# Designing a minibinder against the ribosomal processing cysteine protease Prp

Target, bacterial Prp: MISMEIKRDKRGRIVFFRAKGHSGYKKKGEDIVCAGVSAILQTTLLGLSKHLNMRLDVIKEEGYLEVKILDEPLSTASSILEAMLLGLLEIKDKYPKYLEIIQI

Starting binder: RPSAGKFRIRLRIDGGNISVTIESDDPEFAAFLQALLRAGKTDPEAREQFRAIVAESDDMAFFSAEAAFQ

In silico complex, binder last:
Amino acid sequence: MISMEIKRDKRGRIVFFRAKGHSGYKKKGEDIVCAGVSAILQTTLLGLSKHLNMRLDVIKEEGYLEVKILDEPLSTASSILEAMLLGLLEIKDKYPKYLEIIQI
Amino acid sequence: RPSAGKFRIRLRIDGGNISVTIESDDPEFAAFLQALLRAGKTDPEAREQFRAIVAESDDMAFFSAEAAFQ
Repeated sequence: MISMEIKRDKRGRIVFFRAKGHSGYKKKGEDIVCAGVSAILQTTLLGLSKHLNMRLDVIKEEGYLEVKILDEPLSTASSILEAMLLGLLEIKDKYPKYLEIIQI
Repeated sequence: RPSAGKFRIRLRIDGGNISVTIESDDPEFAAFLQALLRAGKTDPEAREQFRAIVAESDDMAFFSAEAAFQ
């Protein structure tokens, strides 16, 4: 199971997210749950870093990704992050045993 | 022998600048990965070797490895 953790600031904007674990749906190279989650997270990071030039802290290790948004998110950054969450929720709806999403 | 798969990549992304730190419980392995990262900026074989090691460690690692060469 992949565990996604989302943190919001007092104004409700996403300022942190963390992915832990492995989906366990299928083998590497055939795991559409892993592929889908990875594509969403990668697209989000590209939008924040390359398109919006935001300051980020990223920690990556086996079965772990953590992203902290260091600038106050403007509406453009929040739109990208909310799109990330909506995409993850769609995957969770179809594969509930393999992805959970927790707000912390 | 320490596990070759136990390492952490820390990225600080600040505007167009990316700072990369590799941490491991095996300092020789960390130095090896750092050397591959440095060489991979100009050497495609070193870049591919670094990418393969990061990919073997985690299914969700690929996008971080590409950023390290920007």

The structures and binding effects described here, however plausible, are only computed predictions.

## The binder's first strand

The mutation Asp14→His lowered computed binding. Asp14, in the binder's first strand, had rested against the target's Arg55, and with histidine the complex could no longer be modelled with confidence. A negative charge probably suits a position beside arginine. The starting binder remained the best design so far.

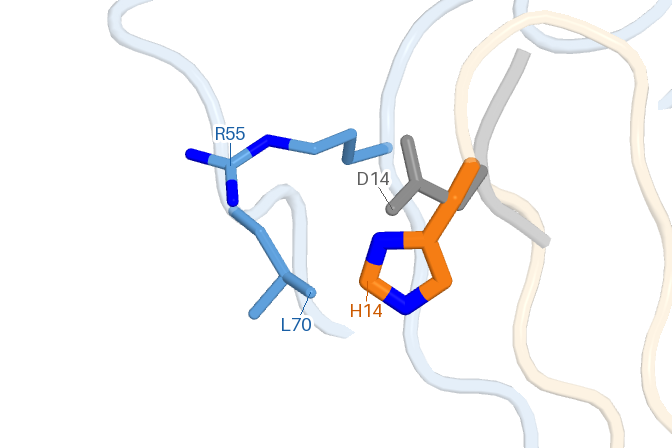
Asp14→His near the target's Arg55 and Leu70, with the old side chain in gray, the new one in orange and target residues in blue. Each close-up shows one of several predicted models, with close polar atoms joined by dashes; some don't hold up in repeat predictions, and the text doesn't count them.

Leu11→Arg, in the same strand, was predicted to bind far worse. Leu11 had formed a backbone-to-backbone hydrogen bond with the target's Val58, as paired β-strands do, and its side chain lay against that valine. The variant gave no reliable complex, plausibly because a long, charged side chain fits poorly at a hydrophobic contact.

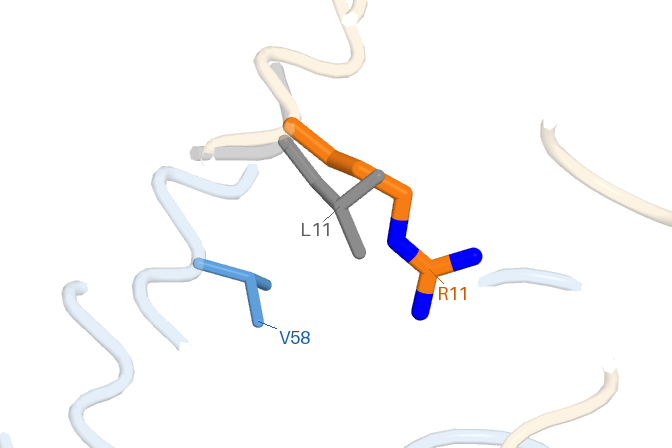
Leu11→Arg with the target's Val58.

## The binder's helices

Glu56→Asp, in the second helix, left computed binding about the same. Both acids only grazed the target's Lys28, so shortening the side chain changed little locally. The binder's Phe62 gained a contact with the target's Gln42, but the mutation was not kept.

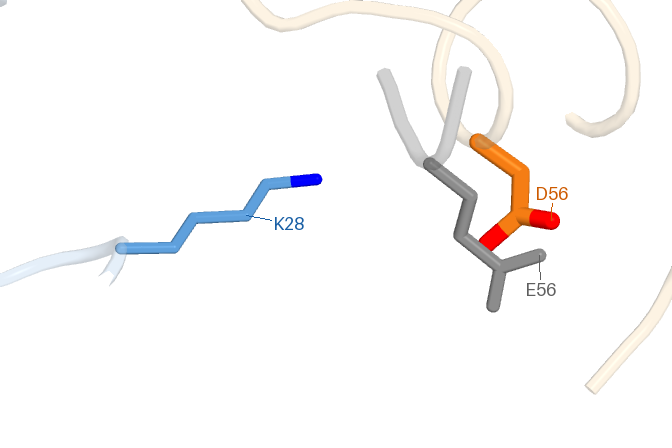
Glu56→Asp with the target's Lys28.

Glu56→Tyr underperformed the starting binder in silico, and its placement on the target was uncertain. Since aspartate was tolerated, the position may favor a negative charge near the target's Lys28, or simply lack room for a ring.

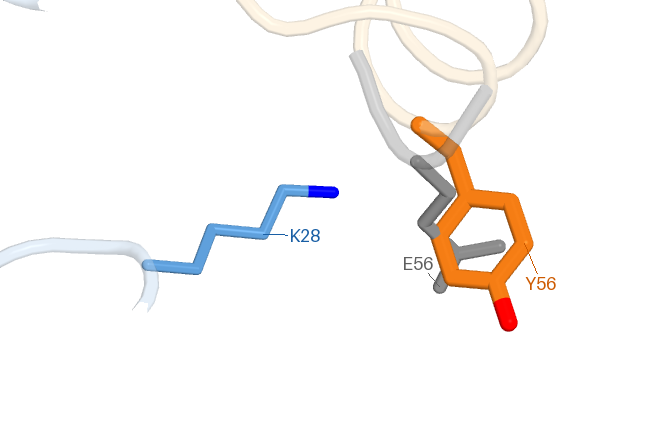
Glu56→Tyr with the target's Lys28.

With Leu37→Tyr, in the first helix, computed binding went up sharply. Neither leucine nor tyrosine touched the target consistently, so the contacts do not explain the gain. Tyrosine may have steadied the binder's own fold, though that is conjecture. This variant became the best design so far, and Tyr37 was carried forward.

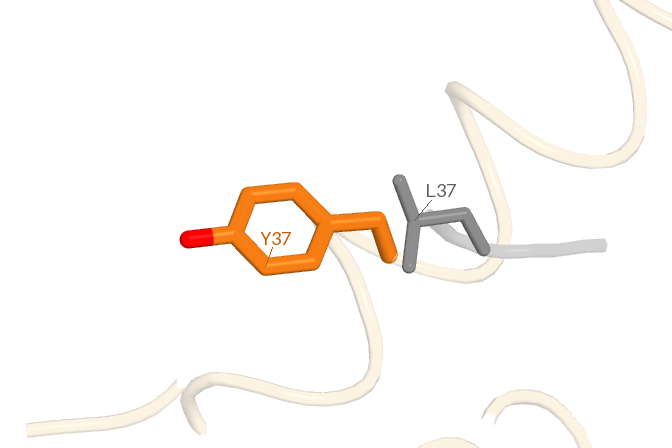
Leu37→Tyr, with no target residue close enough to draw.

## The binder's C-terminal loop

Ser64→Met scored below the Tyr37 design. Serine had sat against Gln42 and Leu46 of the target's helix, whereas methionine lay against the target's Val58 and Lys60. The binder's Asp59 and Met60 gained contacts with the target's Ser38, and Phe62 with its Gln42, but Met60 left the target's Ile2, His22 and Cys34. The larger side chain seems to have rearranged the loop at a neighbor's expense.

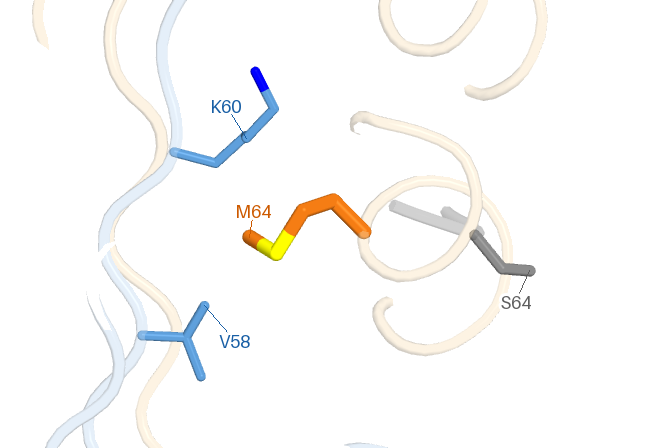
Ser64→Met with the target's Val58 and Lys60, the old binder overlaid on the new pose.

For Asp59→Tyr, predicted affinity was much lower. Aspartate had formed a salt bridge with the target's Lys28. Tyrosine instead hydrogen-bonded to the backbone of the target's Gly21 and leaned on its Ser38, with which it also made a hydrogen bond through its own backbone. The pose shifted, and the binder's Met60 again lost the target's Ile2, His22 and Cys34. The new bonds apparently could not replace the charge pair and the methionine's packing.

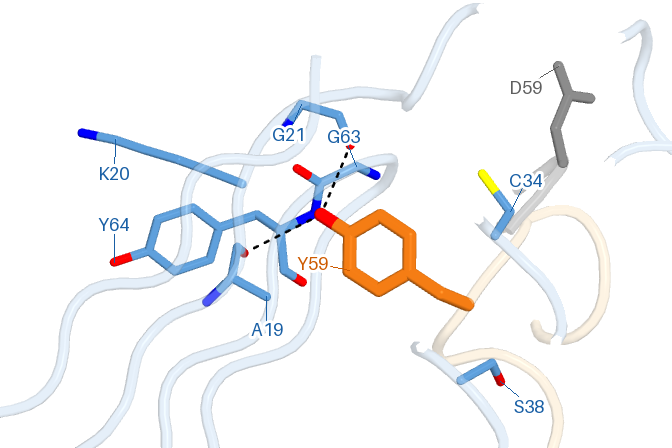
Asp59→Tyr near the target's Gly21, Cys34 and Ser38, the old binder overlaid on the new pose.

Asp58→Gln was predicted to bind worse. Aspartate had made a salt bridge with the target's Lys60 and a hydrogen bond to the backbone of its Gly63. Neutral glutamine still hydrogen-bonded to the lysine but made neither original bond. Neighboring contacts were reshuffled, with the binder's Phe62 leaving the target's Gly63 and Tyr64 for Ser38. A charged partner for the lysine probably holds this loop better.

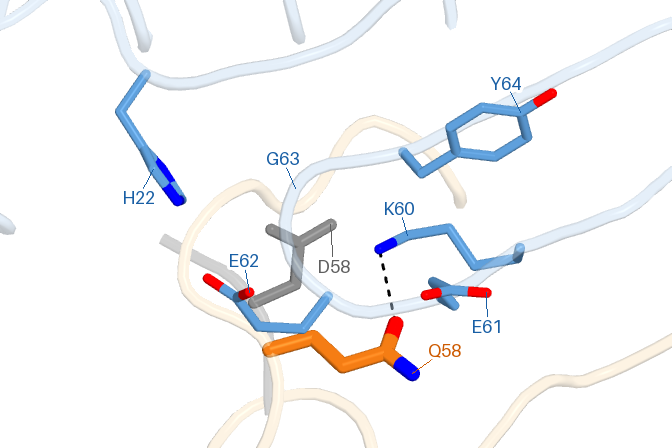
Asp58→Gln with the target's Lys60, Glu61, Glu62 and Gly63.

Phe69→Leu, near the end of the chain, sent computed binding down steeply. The backbone of Phe69 had hydrogen-bonded to the target's Lys50, while leucine made no lasting contact. The binder's Phe62 also lost the target's Val37 and Tyr64, and Ser64 lost its Gln42. Leucine offers the same backbone groups, so the ring presumably helped indirectly, by positioning the loop.

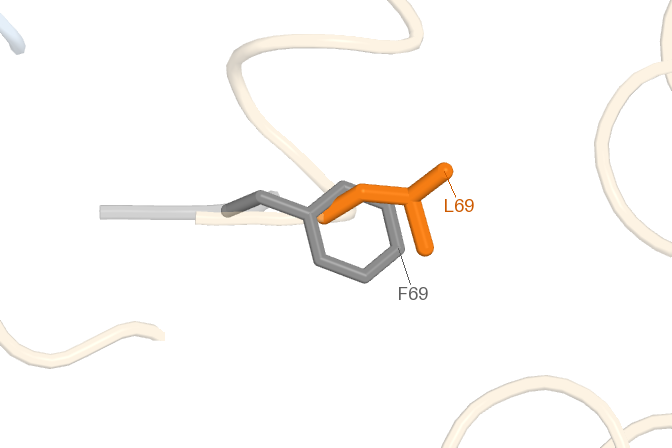
Phe69→Leu, with no target residue within drawing range.

## The paired strands and the binder's tail

Leu11→Phe underperformed the best design so far in silico. Phenylalanine preserved both the backbone bond and the side-chain contact with the target's Val58, but the binder's Phe62 lost touch with the target's Val37. Hydrophobicity alone seemed insufficient at position 11, where a ring may be too bulky.

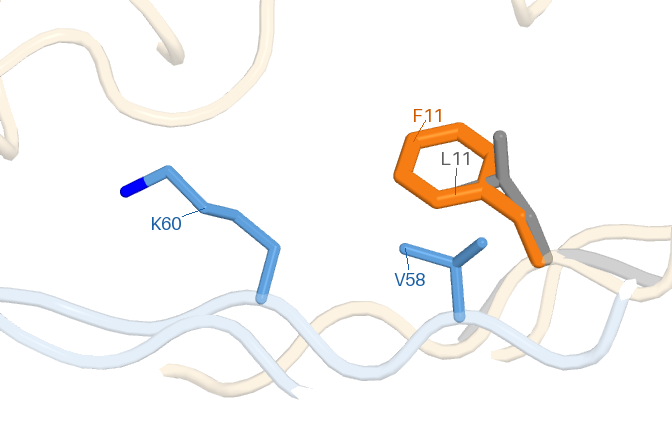
Leu11→Phe with the target's Val58 and Lys60.

Predicted affinity was essentially unchanged by Asp14→Glu, which was not adopted. Glutamate rested against the target's Arg55 just as aspartate had. Together with the histidine variant, this suggests that charge matters more here than exact length.

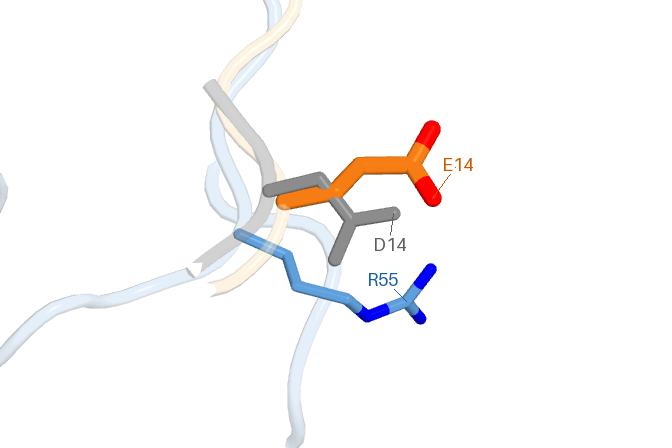
Asp14→Glu with the target's Arg55.

Computed binding went down with Ala68→Leu. Neither residue made steady contact with the target, yet the rest of the loop changed. The binder's Asp58 stopped packing against the target's Lys60, Met60 lost its backbone bond to Ser38, and Phe63 left Val58, although Phe62 gained Ser38. The extra bulk may have altered how the loop lay.

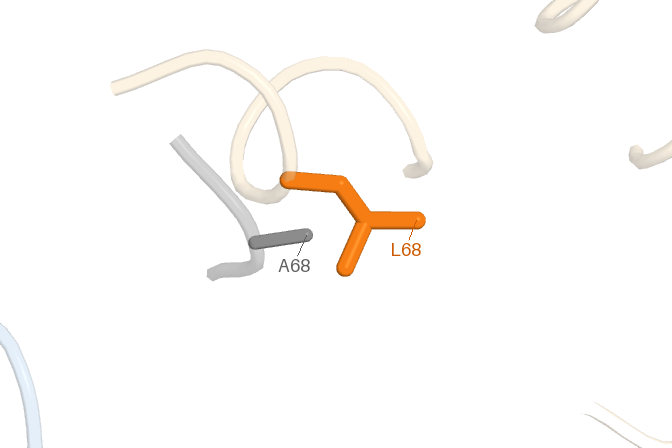
Ala68→Leu, with no target residue near enough to show.

Phe69→Met scored below the best design so far, by a smaller margin than leucine had. The backbone bond to the target's Lys50 vanished again. The binder's Phe62 lost the target's Val37, and Phe63 lost its Val58 and Leu65. Both non-aromatic replacements thus loosened packing several residues away, supporting an organizing role for the ring.

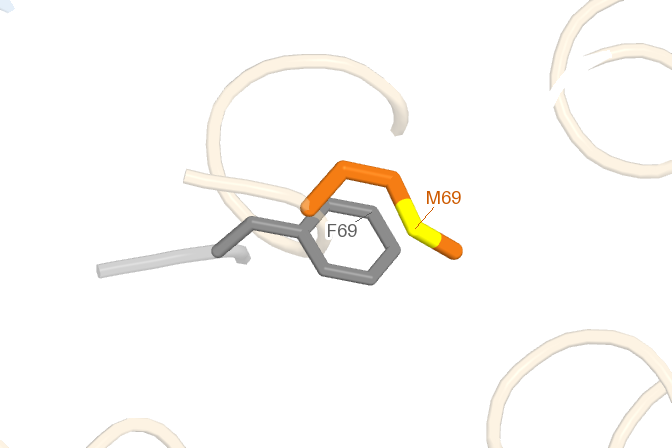
Phe69→Met, with no target residue close enough to appear.

Leu11→Tyr was predicted to bind worse. Like phenylalanine, tyrosine maintained the strand pairing and the contact with the target's Val58, while the losses appeared in the loop. The binder's Met60 left the target's Ile2 and His22, and Asp58 no longer packed on its Lys60, though Phe63 gained Gln42. Of the residues tried at position 11, compact, nonpolar leucine appeared to fit best.

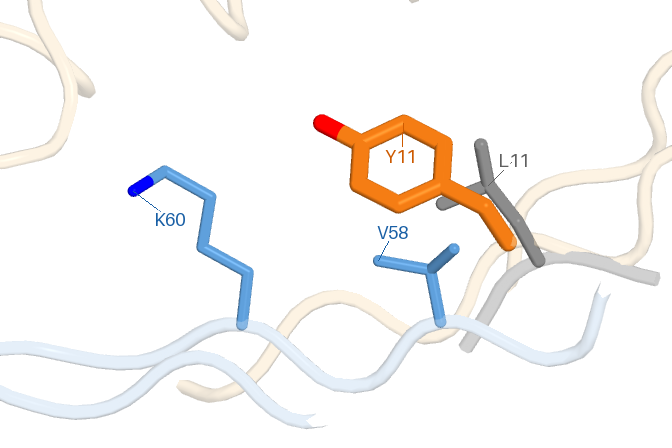
Leu11→Tyr with the target's Val58 and Lys60.

## Around the target's Lys60

Ser57→Pro, at the end of the binder's second helix, scored about level with the best design so far and was not retained. Serine had brushed the target's Glu62, whereas proline lay against its Lys28. The binder's Asp58 gave up its salt bridge to the target's Lys60 and its contact with Glu62, but the binder's Glu56 took over both and bonded to the target's Gly63 backbone. One acid standing in for another may explain the even result.

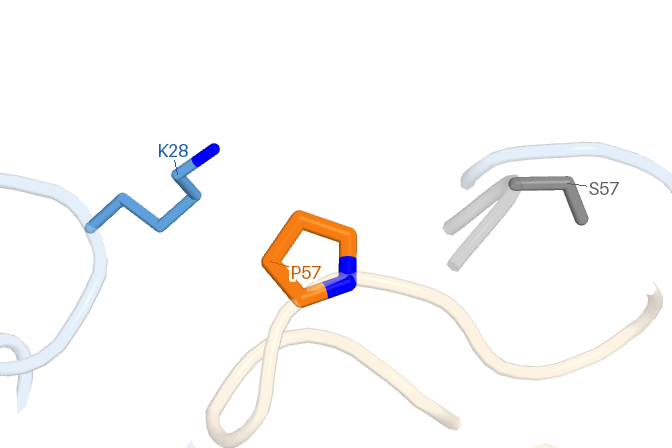
Ser57→Pro with the target's Lys28, the old binder overlaid on the new pose.

Phe63→Thr lowered predicted affinity. The ring had nestled among the target's Leu45, Val58, Lys60 and Leu65, while threonine only skimmed Ser38, Gln42 and Lys60. The binder's Ala61 also lost its backbone bond to the target's Gln42, and Phe62 left its Gly63 and Tyr64. A small, polar side chain probably could not cover this largely hydrophobic patch.

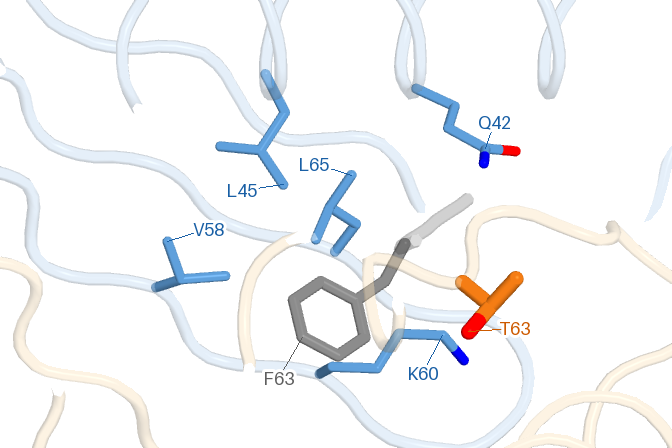
Phe63→Thr with the target's Gln42, Leu45, Val58, Lys60 and Leu65.

Ile9→Glu, in the first strand, underperformed by a wide margin in silico. The backbone bond to the target's Lys60 survived, but isoleucine's packing against that residue did not, and glutamate formed no salt bridge in return. The binder's Asp58 also lost its packing on the target's Lys60 and Glu62 and its bond to Gly63. A nearby lysine does not always call for an acid: position 9 seems to need a nonpolar partner for the lysine's hydrocarbon stem.

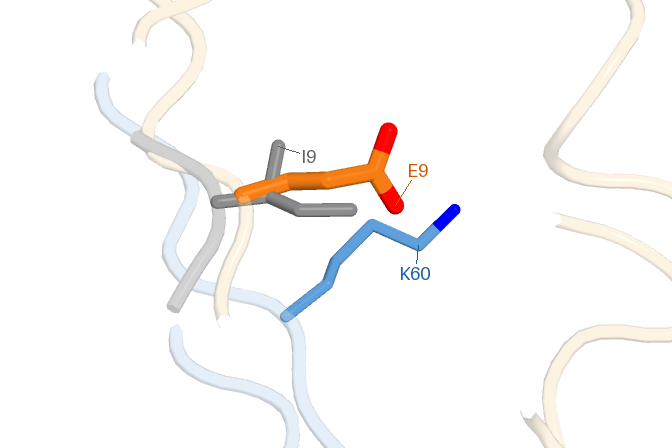
Ile9→Glu with the target's Lys60.

## The loop along the target's helix

Glu66→Asn was predicted to bind better. Glutamate had made only glancing contact with the target's Leu46 and Lys50, whereas the backbone of asparagine hydrogen-bonded to Lys50. The backbone bond to the target's Ser38 passed from the binder's Met60 to Ala61, and Asp58 kept its salt bridge to the target's Lys60 while no longer packing against it. Asparagine readily adopts turn conformations and may have let the loop settle against the helix. Asn66 joined Tyr37 in the best design so far.

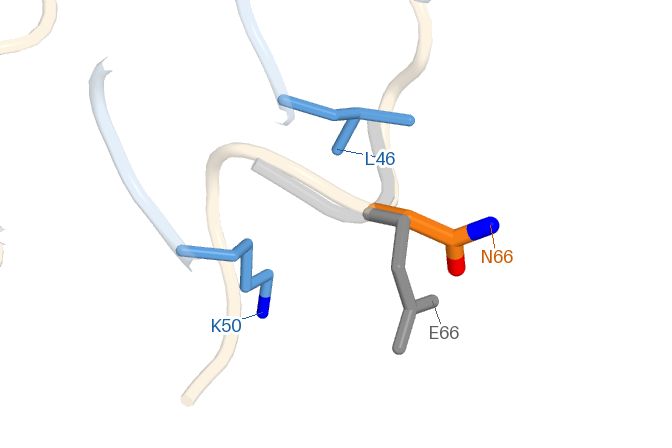
Glu66→Asn with the target's Leu46 and Lys50.

Met60→Phe scored far below that design in computed binding. Methionine had fitted among the target's Ile2, His22, Cys34 and Gly63. Phenylalanine kept Ile2 and Gly63 but exchanged His22 and Cys34 for Ala19, Ser38, Leu41 and Lys60. The pose shifted, and despite new contacts along the target's helix, the binder's Ile9 stopped packing on the target's Lys60 and Asp14 lost a salt bridge to its Arg55. A rigid ring probably could not follow the space that flexible methionine occupied.

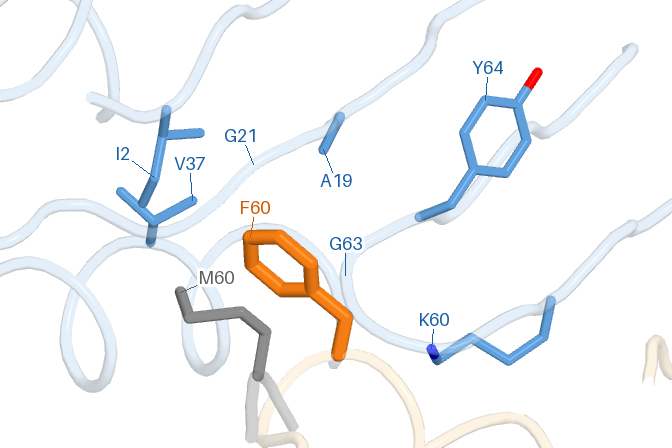
Met60→Phe near the target's Ile2, Ala19, Lys60 and Gly63, the old binder overlaid on the new pose.

## What Prp wants from a binder

The best design overall carried Leu37→Tyr and Glu66→Asn. It was predicted to bind far better than the starting binder, and its interface was modelled with confidence.

Final binder: RPSAGKFRIRLRIDGGNISVTIESDDPEFAAFLQALYRAGKTDPEAREQFRAIVAESDDMAFFSANAAFQ

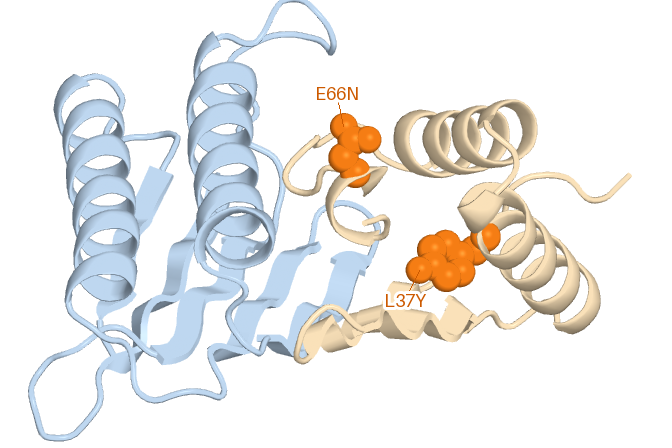
The final complex, with the target in pale blue, the binder in pale orange and the side chains that differ from the start as orange spheres.

The predictions favor a binder that pairs a strand with the target's edge at Leu56, Val58 and Lys60, using the backbones of binder residues 13, 11 and 9. Isoleucine suited position 9 and leucine position 11. Charge pairs accompanied this strand, joining the binder's Arg8, Arg12 and Asp14 to the target's Glu61, Asp57 and Arg55. Only position 14 of these was varied, and either acid served.

In the loop, the predictions favor acids facing the target's Lys60 and Lys28, supplied by Asp58 and Asp59, followed by well-fitted hydrophobic residues. The binder's flexible Met60 reached the target's His22 and Cys34, and aromatic Phe63 covered its Leu45, Val58 and Leu65. Phe62, though never mutated, packed extensively around the target's Val37, Leu41 and Tyr64. The binder's Asn66 and Phe69 presented their backbones to the target's Lys50, and Tyr37 was favored without any steady target contact.

The predictions argue against charge at binder positions 9 and 11, rings at 11, 56, 59 and 60, and added bulk at 64 and 68. They also disfavor giving up the acids at 14, 58 and 59 or the phenylalanines at 63 and 69. New contacts were generally a poor trade when they displaced the loop's existing packing.